The surface covered by this antibody Fv ran from the N-terminal helix of its target, a Staphylococcus LSM domain protein, across an acidic stretch and a tyrosine-bearing loop to the edge of the C-terminal strand. Every structure and every effect on binding described here was predicted by computation, and none was measured.

Target sequence: MYLYDYIGKNVKVETNDGRTFEGRAIGVDDDDDNESGYYSLNIKLNKKDNFIIDLDEPEITSIEIIN

Starting Fv: VH: QVQLQQSGPELVRPGVSVKISCKGSGYTFAGYLMHWVKQSHAESLEWIGVIIAVDGEANYNQKFKDKATMTVDISSSTAYLELARLTSEDSAIYYCARITVIGFAFAYWGQGTLVTVSS VL: DIVMTQTPKFLLVSAGDKVTITCKASQSVKQYVTWYQQKPGQSPKLLIYYAKTRAAGVPDRFTGSGYGTDFTFTISTVQAEDLAVYFCQQRRERPLTFGGGTKVEIK

The predicted pose of the binder on its target:
């Protein structure tokens, strides 16, 4: 639910494995399966046109709106 | 670290408006969101809404859409909650709160602003 | 709106007792339940997120469990400093909604 507020914003995201991503949040996926059961954020990366990553809520350790 | 400092208590008459403030420090204010929560009594918490600091875009609980207006002033790192046409039912403690990304839960709360509406 | 029905409303217990608080959601909220503690005169404090994960620094005596509609919060061995009102909250859907609170007093 909270991830929805980032849609349309440019974000800097850190993940639990220490990687950092910057891009535009373009969507949120809801997964009803018990296995992953978490909302995920879809980010179109700034430096790789047409490359979209998906991050589950627990993978995200920092998210900040930039610009 | 992250601190949310709210304006002091308000004693007001019915029918007027009040505007309370929440100053955020210890983080980049414009990069985050601010939530507002009403506590009418010790056992009643209600979510008012959320505002995005960078552009002032807000999403309201429908129950508060005609009562509450959220705004921000980035230059002062301050969020505001304005409550209109006050009645005794608006008497409450109002909190600003920010989520932690770990769990997306309200980890940071202001100290609360008591609003008392008396006739 | 998702209604969080929290029971009981009040508990009077002795130090060392086990405290059990339940929240029932009017529809599935999966694991998106958070538990808060509010001591007298203070703002709420985050204890448990994702139904069962303790926030940093929260003692082991506080535990949470559940998935879907039925959630349980437990204090295994209550201490005098645990005197507070406890709230569940769901965040799967807006508006975000809280349980009605449970006041825990220590005799």
């Amino acid at each position: 639910m909270y991830l929805y507020d980032y849609i349309g914003k440019n974000v800097k995201v850190e993940t639990n494995d220490g990687r950092t991503f910057e891009g535009r949040a373009i969507g949120v996926d809801d997964d009803d399966d018990n296995e992953s059961g978490y909302y995920s954020l879809n980010i179109k990366l700034n430096k790789k046109d047409n490359f979209i990553i998906d991050l589950d809520e627990p993978e995200i350790t920092s998210i900040e709106i930039i610009n | 670290q992250v601190q949310l400092q709210q304006s002091g208590p308000e004693l007001v008459r019915p029918g007027v408006s009040v505007k309370i403030s929440c100053k955020g420090s210890g983080y980049t204010f414009a990069g985050y969101l601010m939530h507002w929560v009403k506590q009418s009594h010790a056992e009643s918490l209600e979510w008012i809404g959320v505002i995005i600091a960078v552009d002032g875009e807000a999403n309201y609980n429908q129950k508060f859409k005609d009562k509450a207006t959220m705004t921000v002033d980035i230059s002062s790192s301050t969020a505001y909650l304005e409550l209109a046409r006050l009645t005794s039912e608006d008497s409450a403690i109002y909190y600003c709160a920010r989520i932690t990304v770990i769990g997306f839960a309200f980890a940071y709360w202001g100290q609360g602003t008591l609003v008392t509406v008396s006739s | 709106d998702i209604v969080m029905t929290q029971t009981p409303k009040f508990l009077l217990v002795s130090a060392g007792d086990k405290v059990t608080i339940t929240c029932k959601a009017s529809q599935s909220v999966k694991q998106y339940v958070t538990w808060y503690q509010q001591k007298p005169g203070q703002s709420p404090k985050l204890l448990i997120y994702y139904a069962k994960t303790r926030a940093a620094g929260v003692p082991d005596r506080f535990t949470g469990s559940g998935y879907g509609t039925d959630f349980t919060f437990t204090i295994s061995t209550v201490q005098a400093e645990d005197l507070a009102v406890y709230f569940c909250q769901q965040r799967r859907e807006r508006p975000l909604t809280f349980g009605g609170g449970t006041k825990v007093e220590i005799k």

Antibody residues carry HC or LC for the heavy or light chain, and unprefixed residues belong to the target. Numbering is sequential along each chain. The starting Fv was the first lead.

## Design 1: HC 55 and LC 92

HC D55Y + LC R92F scored far below the starting Fv. HC Asp55 in CDR-H2 had formed a salt bridge with Lys9, while LC Arg92 in CDR-L3 had paired with Asp32 and made a backbone hydrogen bond to Tyr39. The new rings merely packed against Lys9 and Tyr39, and HC Ile52 and HC Val54 lost their contacts with Lys9 and Ile65. Aromatic packing was probably a poor substitute for charge pairing, though the two mutations cannot be judged separately.

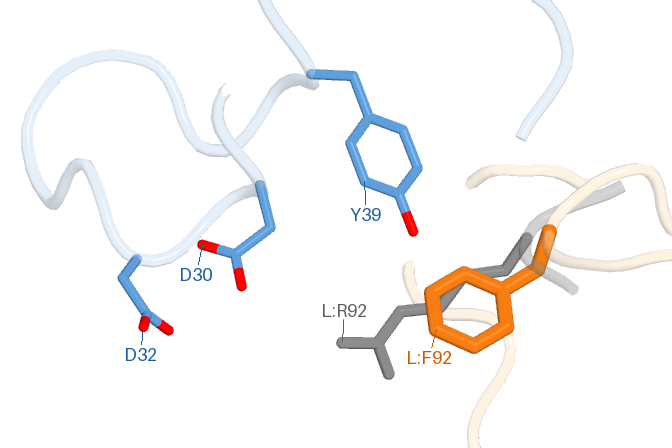
LC R92F near target Asp30, Asp32 and Tyr39, with the old side chain gray, the new one orange and target residues blue. Only one of the repeated predictions is pictured each time, with dashes for its possible hydrogen bonds; the text counts only contacts that most of the models share.

## Design 2: position 32 in both chains

HC Y32R + LC Y32F was predicted to be strongly deleterious. In CDR-H1, HC Tyr32 had rested against Glu64, whereas the arginine hydrogen-bonded to the Ile63 backbone. In CDR-L1, phenylalanine packed against Asp31, Tyr38 and Tyr39 but lost the tyrosine's hydrogen bond to the Tyr39 backbone. HC Thr28 gained a bond to Glu64, and HC Val54 left Ile65. Either mutation could have caused the drop.

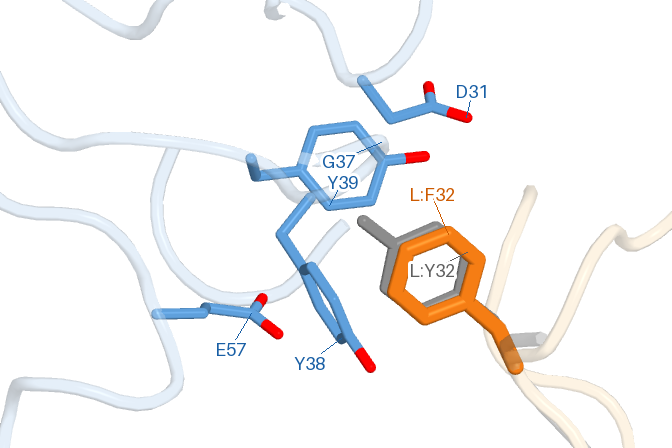
LC Y32F with target Asp31, Gly37, Tyr38, Tyr39 and Glu57.

## Design 3: HC 57 and LC 32

The predicted effect of HC E57Y + LC Y32L was negative. HC Glu57 had been the second acidic partner of Lys9, and tyrosine there found no stable contact. LC Leu32 still lay against Tyr39, but its side chain could not hydrogen-bond to the backbone. Each mutation thus removed a polar interaction, and the starting Fv remained the current lead.

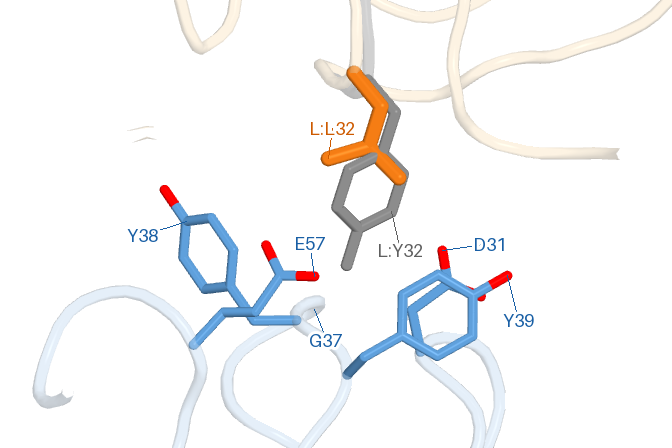
LC Y32L among target Asp31, Gly37, Tyr38, Tyr39 and Glu57.

## Design 4: LC 94

LC R94S scored below the current lead. LC Arg94 had reached from CDR-L3 to lie against Met1 and form a salt bridge with Asp5, while serine only grazed Met1. HC Asn59 picked up a hydrogen bond to Asp5, but the bridge between LC Lys30 and Asp32 disappeared. This single mutation suggested that the site favored a long, positively charged side chain.

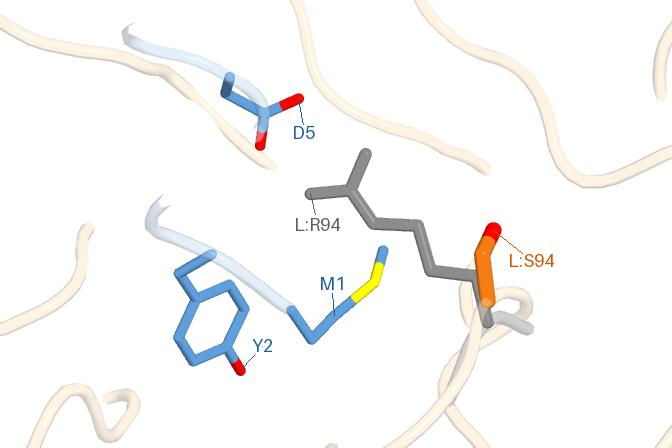
LC R94S beside target Met1, Tyr2 and Asp5.

## Design 5: HC 31 and LC 94

For HC G31I + LC R94F, the predicted effect was strongly negative. The complex could not be modelled with confidence, so its new contacts were unknown. HC Gly31 had made a backbone-to-backbone hydrogen bond with Ile65, an approach that a branched side chain might hinder. Phenylalanine at LC 94 could not have kept the salt bridge to Asp5. Either or both may have unsettled the complex.

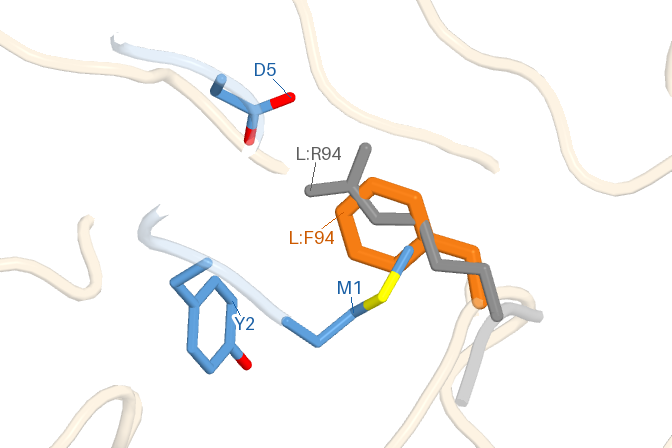
LC R94F laid onto the earlier design's pose, with target Met1, Tyr2 and Asp5.

## Design 6: LC 50

LC Y50F was predicted to be deleterious. The CDR-L2 ring still packed against Tyr38 and Pro58, but without its hydroxyl it lost the hydrogen bond to the target's Glu57. The distant contact between HC Val54 and Ile65 also lapsed. With the local packing preserved, the missing hydrogen bond was the likeliest cause.

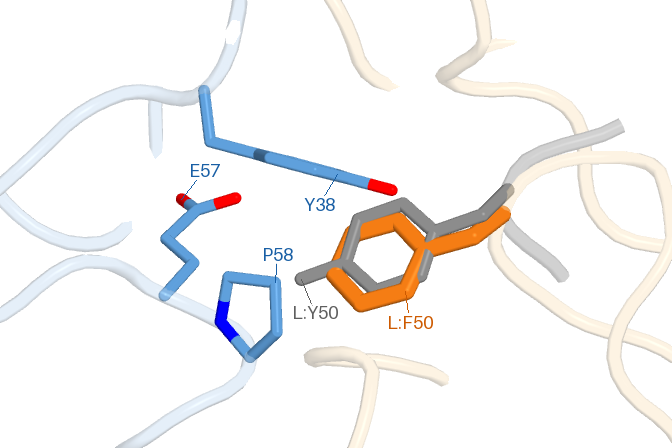
LC Y50F with target Tyr38, Glu57 and Pro58.

## Design 7: HC 52 and LC 91

HC I52S + LC R91E scored about level with the current lead and was not kept. HC Ile52 had packed against Lys9, while serine only brushed Lys9 and Ile65. LC Arg91 had lain against Tyr2 and paired with Glu57. Glutamate gave up that bridge but kept the packing, adding a hydrogen bond to Tyr2 and a backbone-to-backbone bond with Met1. HC Leu33 also reached Ile65, and HC Phe104 reached Ile60 and Ile63. These gains may have offset the losses.

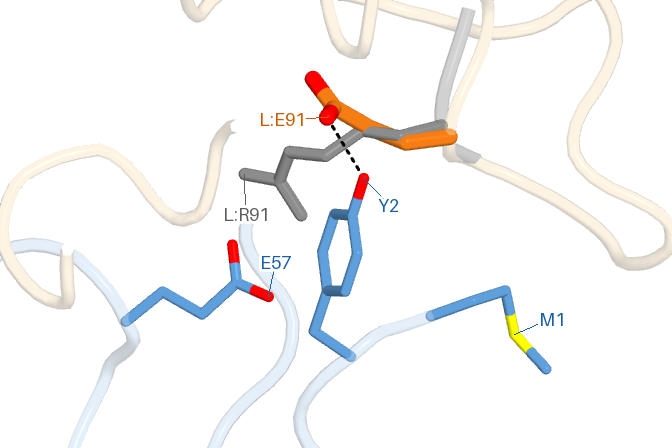
LC R91E near target Met1, Tyr2 and Glu57.

## Design 8: LC 50 and LC 92

LC Y50N + LC R92D had a negative predicted effect. LC Asn50 kept the contact with Tyr38 but lost Pro58 and the bond to Glu57. LC Asp92 gave up the arginine's links to Asp32 and Tyr39 and brought a negative charge close to Asp31. The bonds from LC Lys30 to Asp32 and from LC Tyr32 to Tyr39 went too, as did the HC Val54 contact. Repulsion from the acidic stretch was plausible, but the change at LC 50 could also account for the drop.

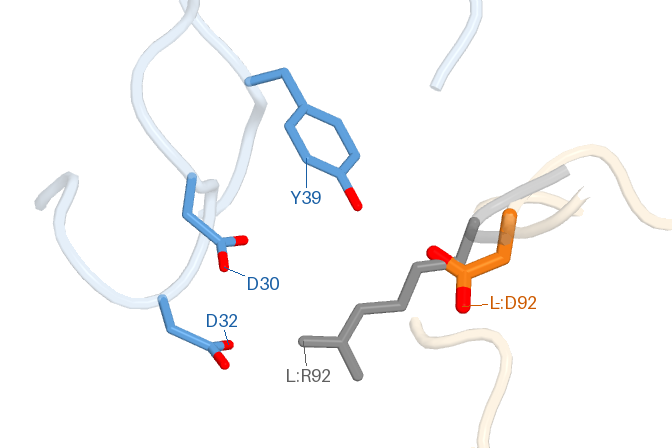
LC R92D with target Asp30, Asp32 and Tyr39.

## Design 9: HC 102

HC I102H was predicted to be neutral. HC Ile102 in CDR-H3 had only skimmed Thr61, and histidine made no lasting contact. HC Val101 lost Ile63 and HC Val54 lost Ile65 without evident cost. The isoleucine apparently contributed little directly, and the starting Fv stayed in the lead.

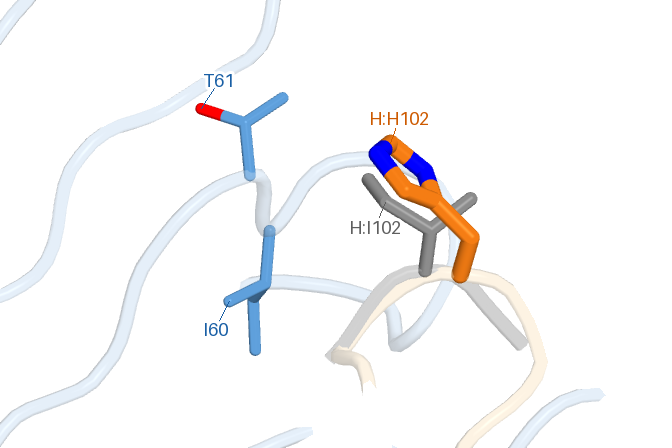
HC I102H beside target Ile60 and Thr61.

## Design 10: HC 102 again

HC I102P scored above the starting Fv and became the current lead. Where isoleucine had brushed Thr61, proline lightly touched Pro58, Ile60 and Thr61. Such faint contacts hardly explain the gain. Proline restricts the backbone, so it may have steadied CDR-H3 between HC Val101 and HC Phe104, both of which packed against the target.

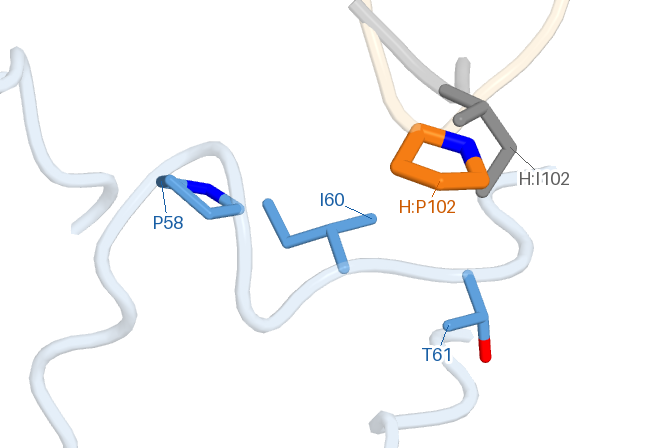
HC I102P with target Pro58, Ile60 and Thr61.

## Design 11: HC 28 and LC 96

HC T28N + LC L96P was predicted to be beneficial, and both mutations were carried forward. HC Thr28 had scarcely reached Glu64, whereas asparagine hydrogen-bonded to it. LC Leu96 had touched Tyr2 in the starting Fv but no longer did so consistently in the current lead, and proline restored that packing. Either new contact could have helped. HC Val54 again lost Ile65, which suggested that this contact was dispensable.

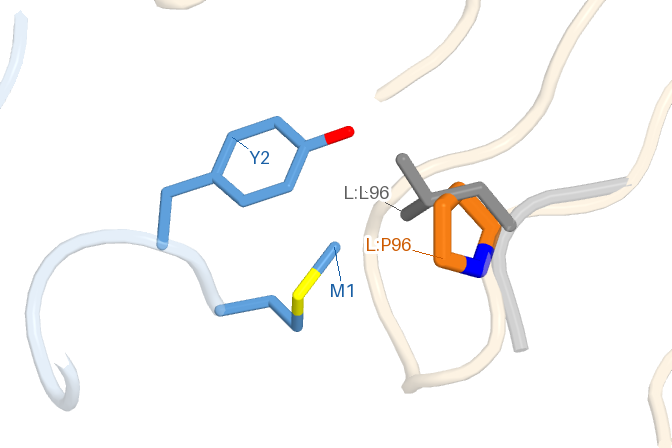
LC L96P next to target Met1 and Tyr2.

## Design 12: LC 32

On its own, LC Y32L had a neutral predicted effect and was not adopted. In the current lead, LC Tyr32 packed against Asp31, Tyr38 and Tyr39 and hydrogen-bonded to the backbones of Gly37 and Tyr39. Leucine kept only the Tyr39 packing, but LC Arg92 gained a salt bridge with Asp30, perhaps in compensation. This pointed toward HC E57Y as the costly mutation in design 3, although the background had since changed.

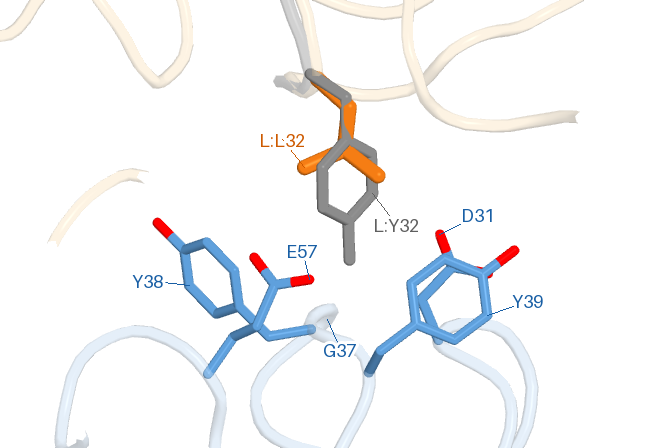
LC Y32L in the updated lead, with target Asp31, Gly37, Tyr38, Tyr39 and Glu57.

## Design 13: HC 31 and LC 32

HC G31K + LC Y32G scored far below the current lead. HC Lys31 preserved the backbone bond with Ile65 and added packing and a salt bridge at Glu64, whose hydrogen bond passed from HC Asn28 to HC Tyr32. HC Phe104 gained Ile60 and Ile63. LC Gly32, however, lost all the tyrosine's contacts, and LC Lys30 and LC Gln31 lost their bonds to the Asp31 and Gly37 backbones. The loosened CDR-L1 was the more obvious suspect, but the lysine was never tested alone.

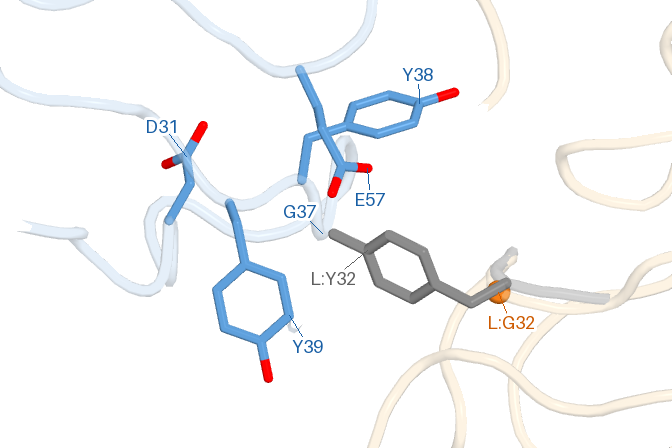
LC Y32G with target Asp31, Gly37, Tyr38, Tyr39 and Glu57.

## Design 14: HC 99 and LC 93

The predicted effect of HC I99L + LC E93K was positive, making this the current lead. HC Leu99 in CDR-H3 packed against Tyr2, as isoleucine had. LC Glu93 had just touched Met1, and lysine lightly touched both Met1 and Tyr39. The contacts offered little explanation. Leucine may have fitted Tyr2 better, or the charge reversal may have suited this acidic target even without a salt bridge.

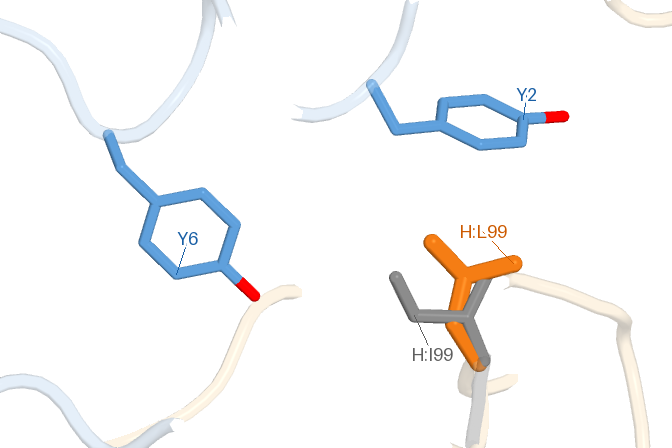
HC I99L beside target Tyr2 and Tyr6.

## Design 15: LC 31

LC Q31T scored on a par with the current lead and was not retained. Threonine kept the packing against Tyr38 but lost the glutamine's hydrogen bond to the Gly37 backbone. LC Tyr32 also lost its bond to Gly37, while HC Asn59 gained one to Asp5. The Gly37 bonds therefore seemed expendable or readily offset.

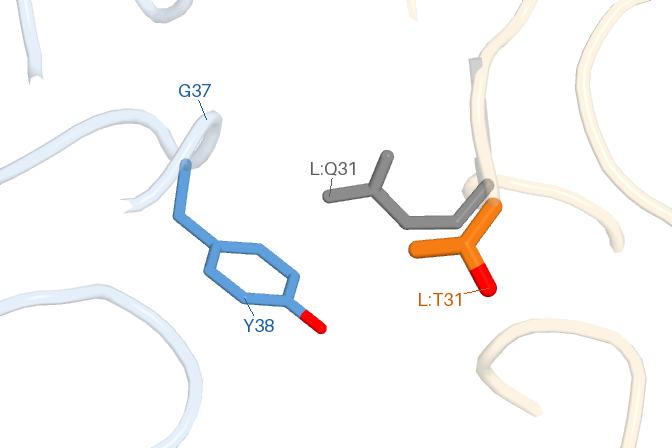
LC Q31T with target Gly37 and Tyr38.

## What the predictions favored

Design 14 was the best overall, scoring far above the starting Fv with a confidently modelled interface. It carried HC T28N + HC I99L + HC I102P + LC E93K + LC L96P.

Final Fv: VH: QVQLQQSGPELVRPGVSVKISCKGSGYNFAGYLMHWVKQSHAESLEWIGVIIAVDGEANYNQKFKDKATMTVDISSSTAYLELARLTSEDSAIYYCARLTVPGFAFAYWGQGTLVTVSS VL: DIVMTQTPKFLLVSAGDKVTITCKASQSVKQYVTWYQQKPGQSPKLLIYYAKTRAAGVPDRFTGSGYGTDFTFTISTVQAEDLAVYFCQQRRKRPPTFGGGTKVEIK

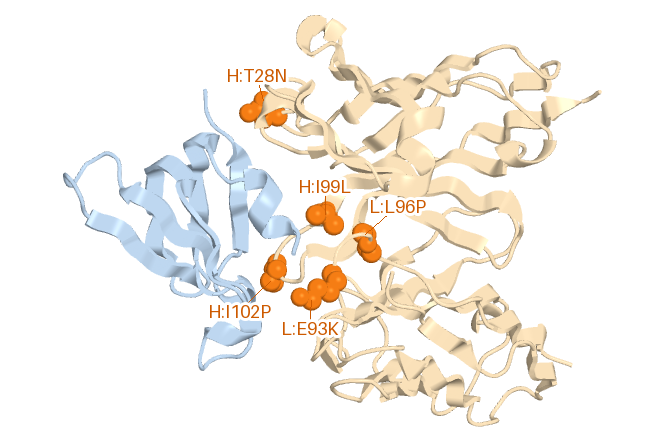
The final complex, with the target pale blue, the Fv pale orange and side chains differing from the start as orange spheres.

The predictions favored a snug, largely nonpolar core. Tyr2 was enclosed by HC His35, HC Leu99, HC Phe104, LC Arg91 and LC Pro96, while HC Leu33 covered Asp5 and Tyr6 and HC Val101 spanned Ile60 to Ile63. Along the C-terminal strand, HC Gly31 bonded to the Ile65 backbone, and HC Asn28 and HC Tyr32 met Glu64.

Around that core, they favored complementary charges: arginine at LC 94 for Asp5, basic residues at LC 30 and LC 92 for Asp31 and Asp32, and acids at HC 55 and HC 57 for Lys9. LC 50 did best as tyrosine, with its hydroxyl bonded to Glu57, while LC 32 accepted tyrosine or leucine against Tyr39.

Single mutations gave the firmest guidance, which was to keep LC Arg94 and LC Tyr50 and to place proline at HC 102. Paired mutations argued, less conclusively, against aromatics in place of the charged partners of Lys9, Asp5 and Asp32, an acid at LC 92, glycine at LC 32, and larger residues at HC 31. The predicted gains all came from designs that refined packing or peripheral positions while leaving the salt-bridging residues in place.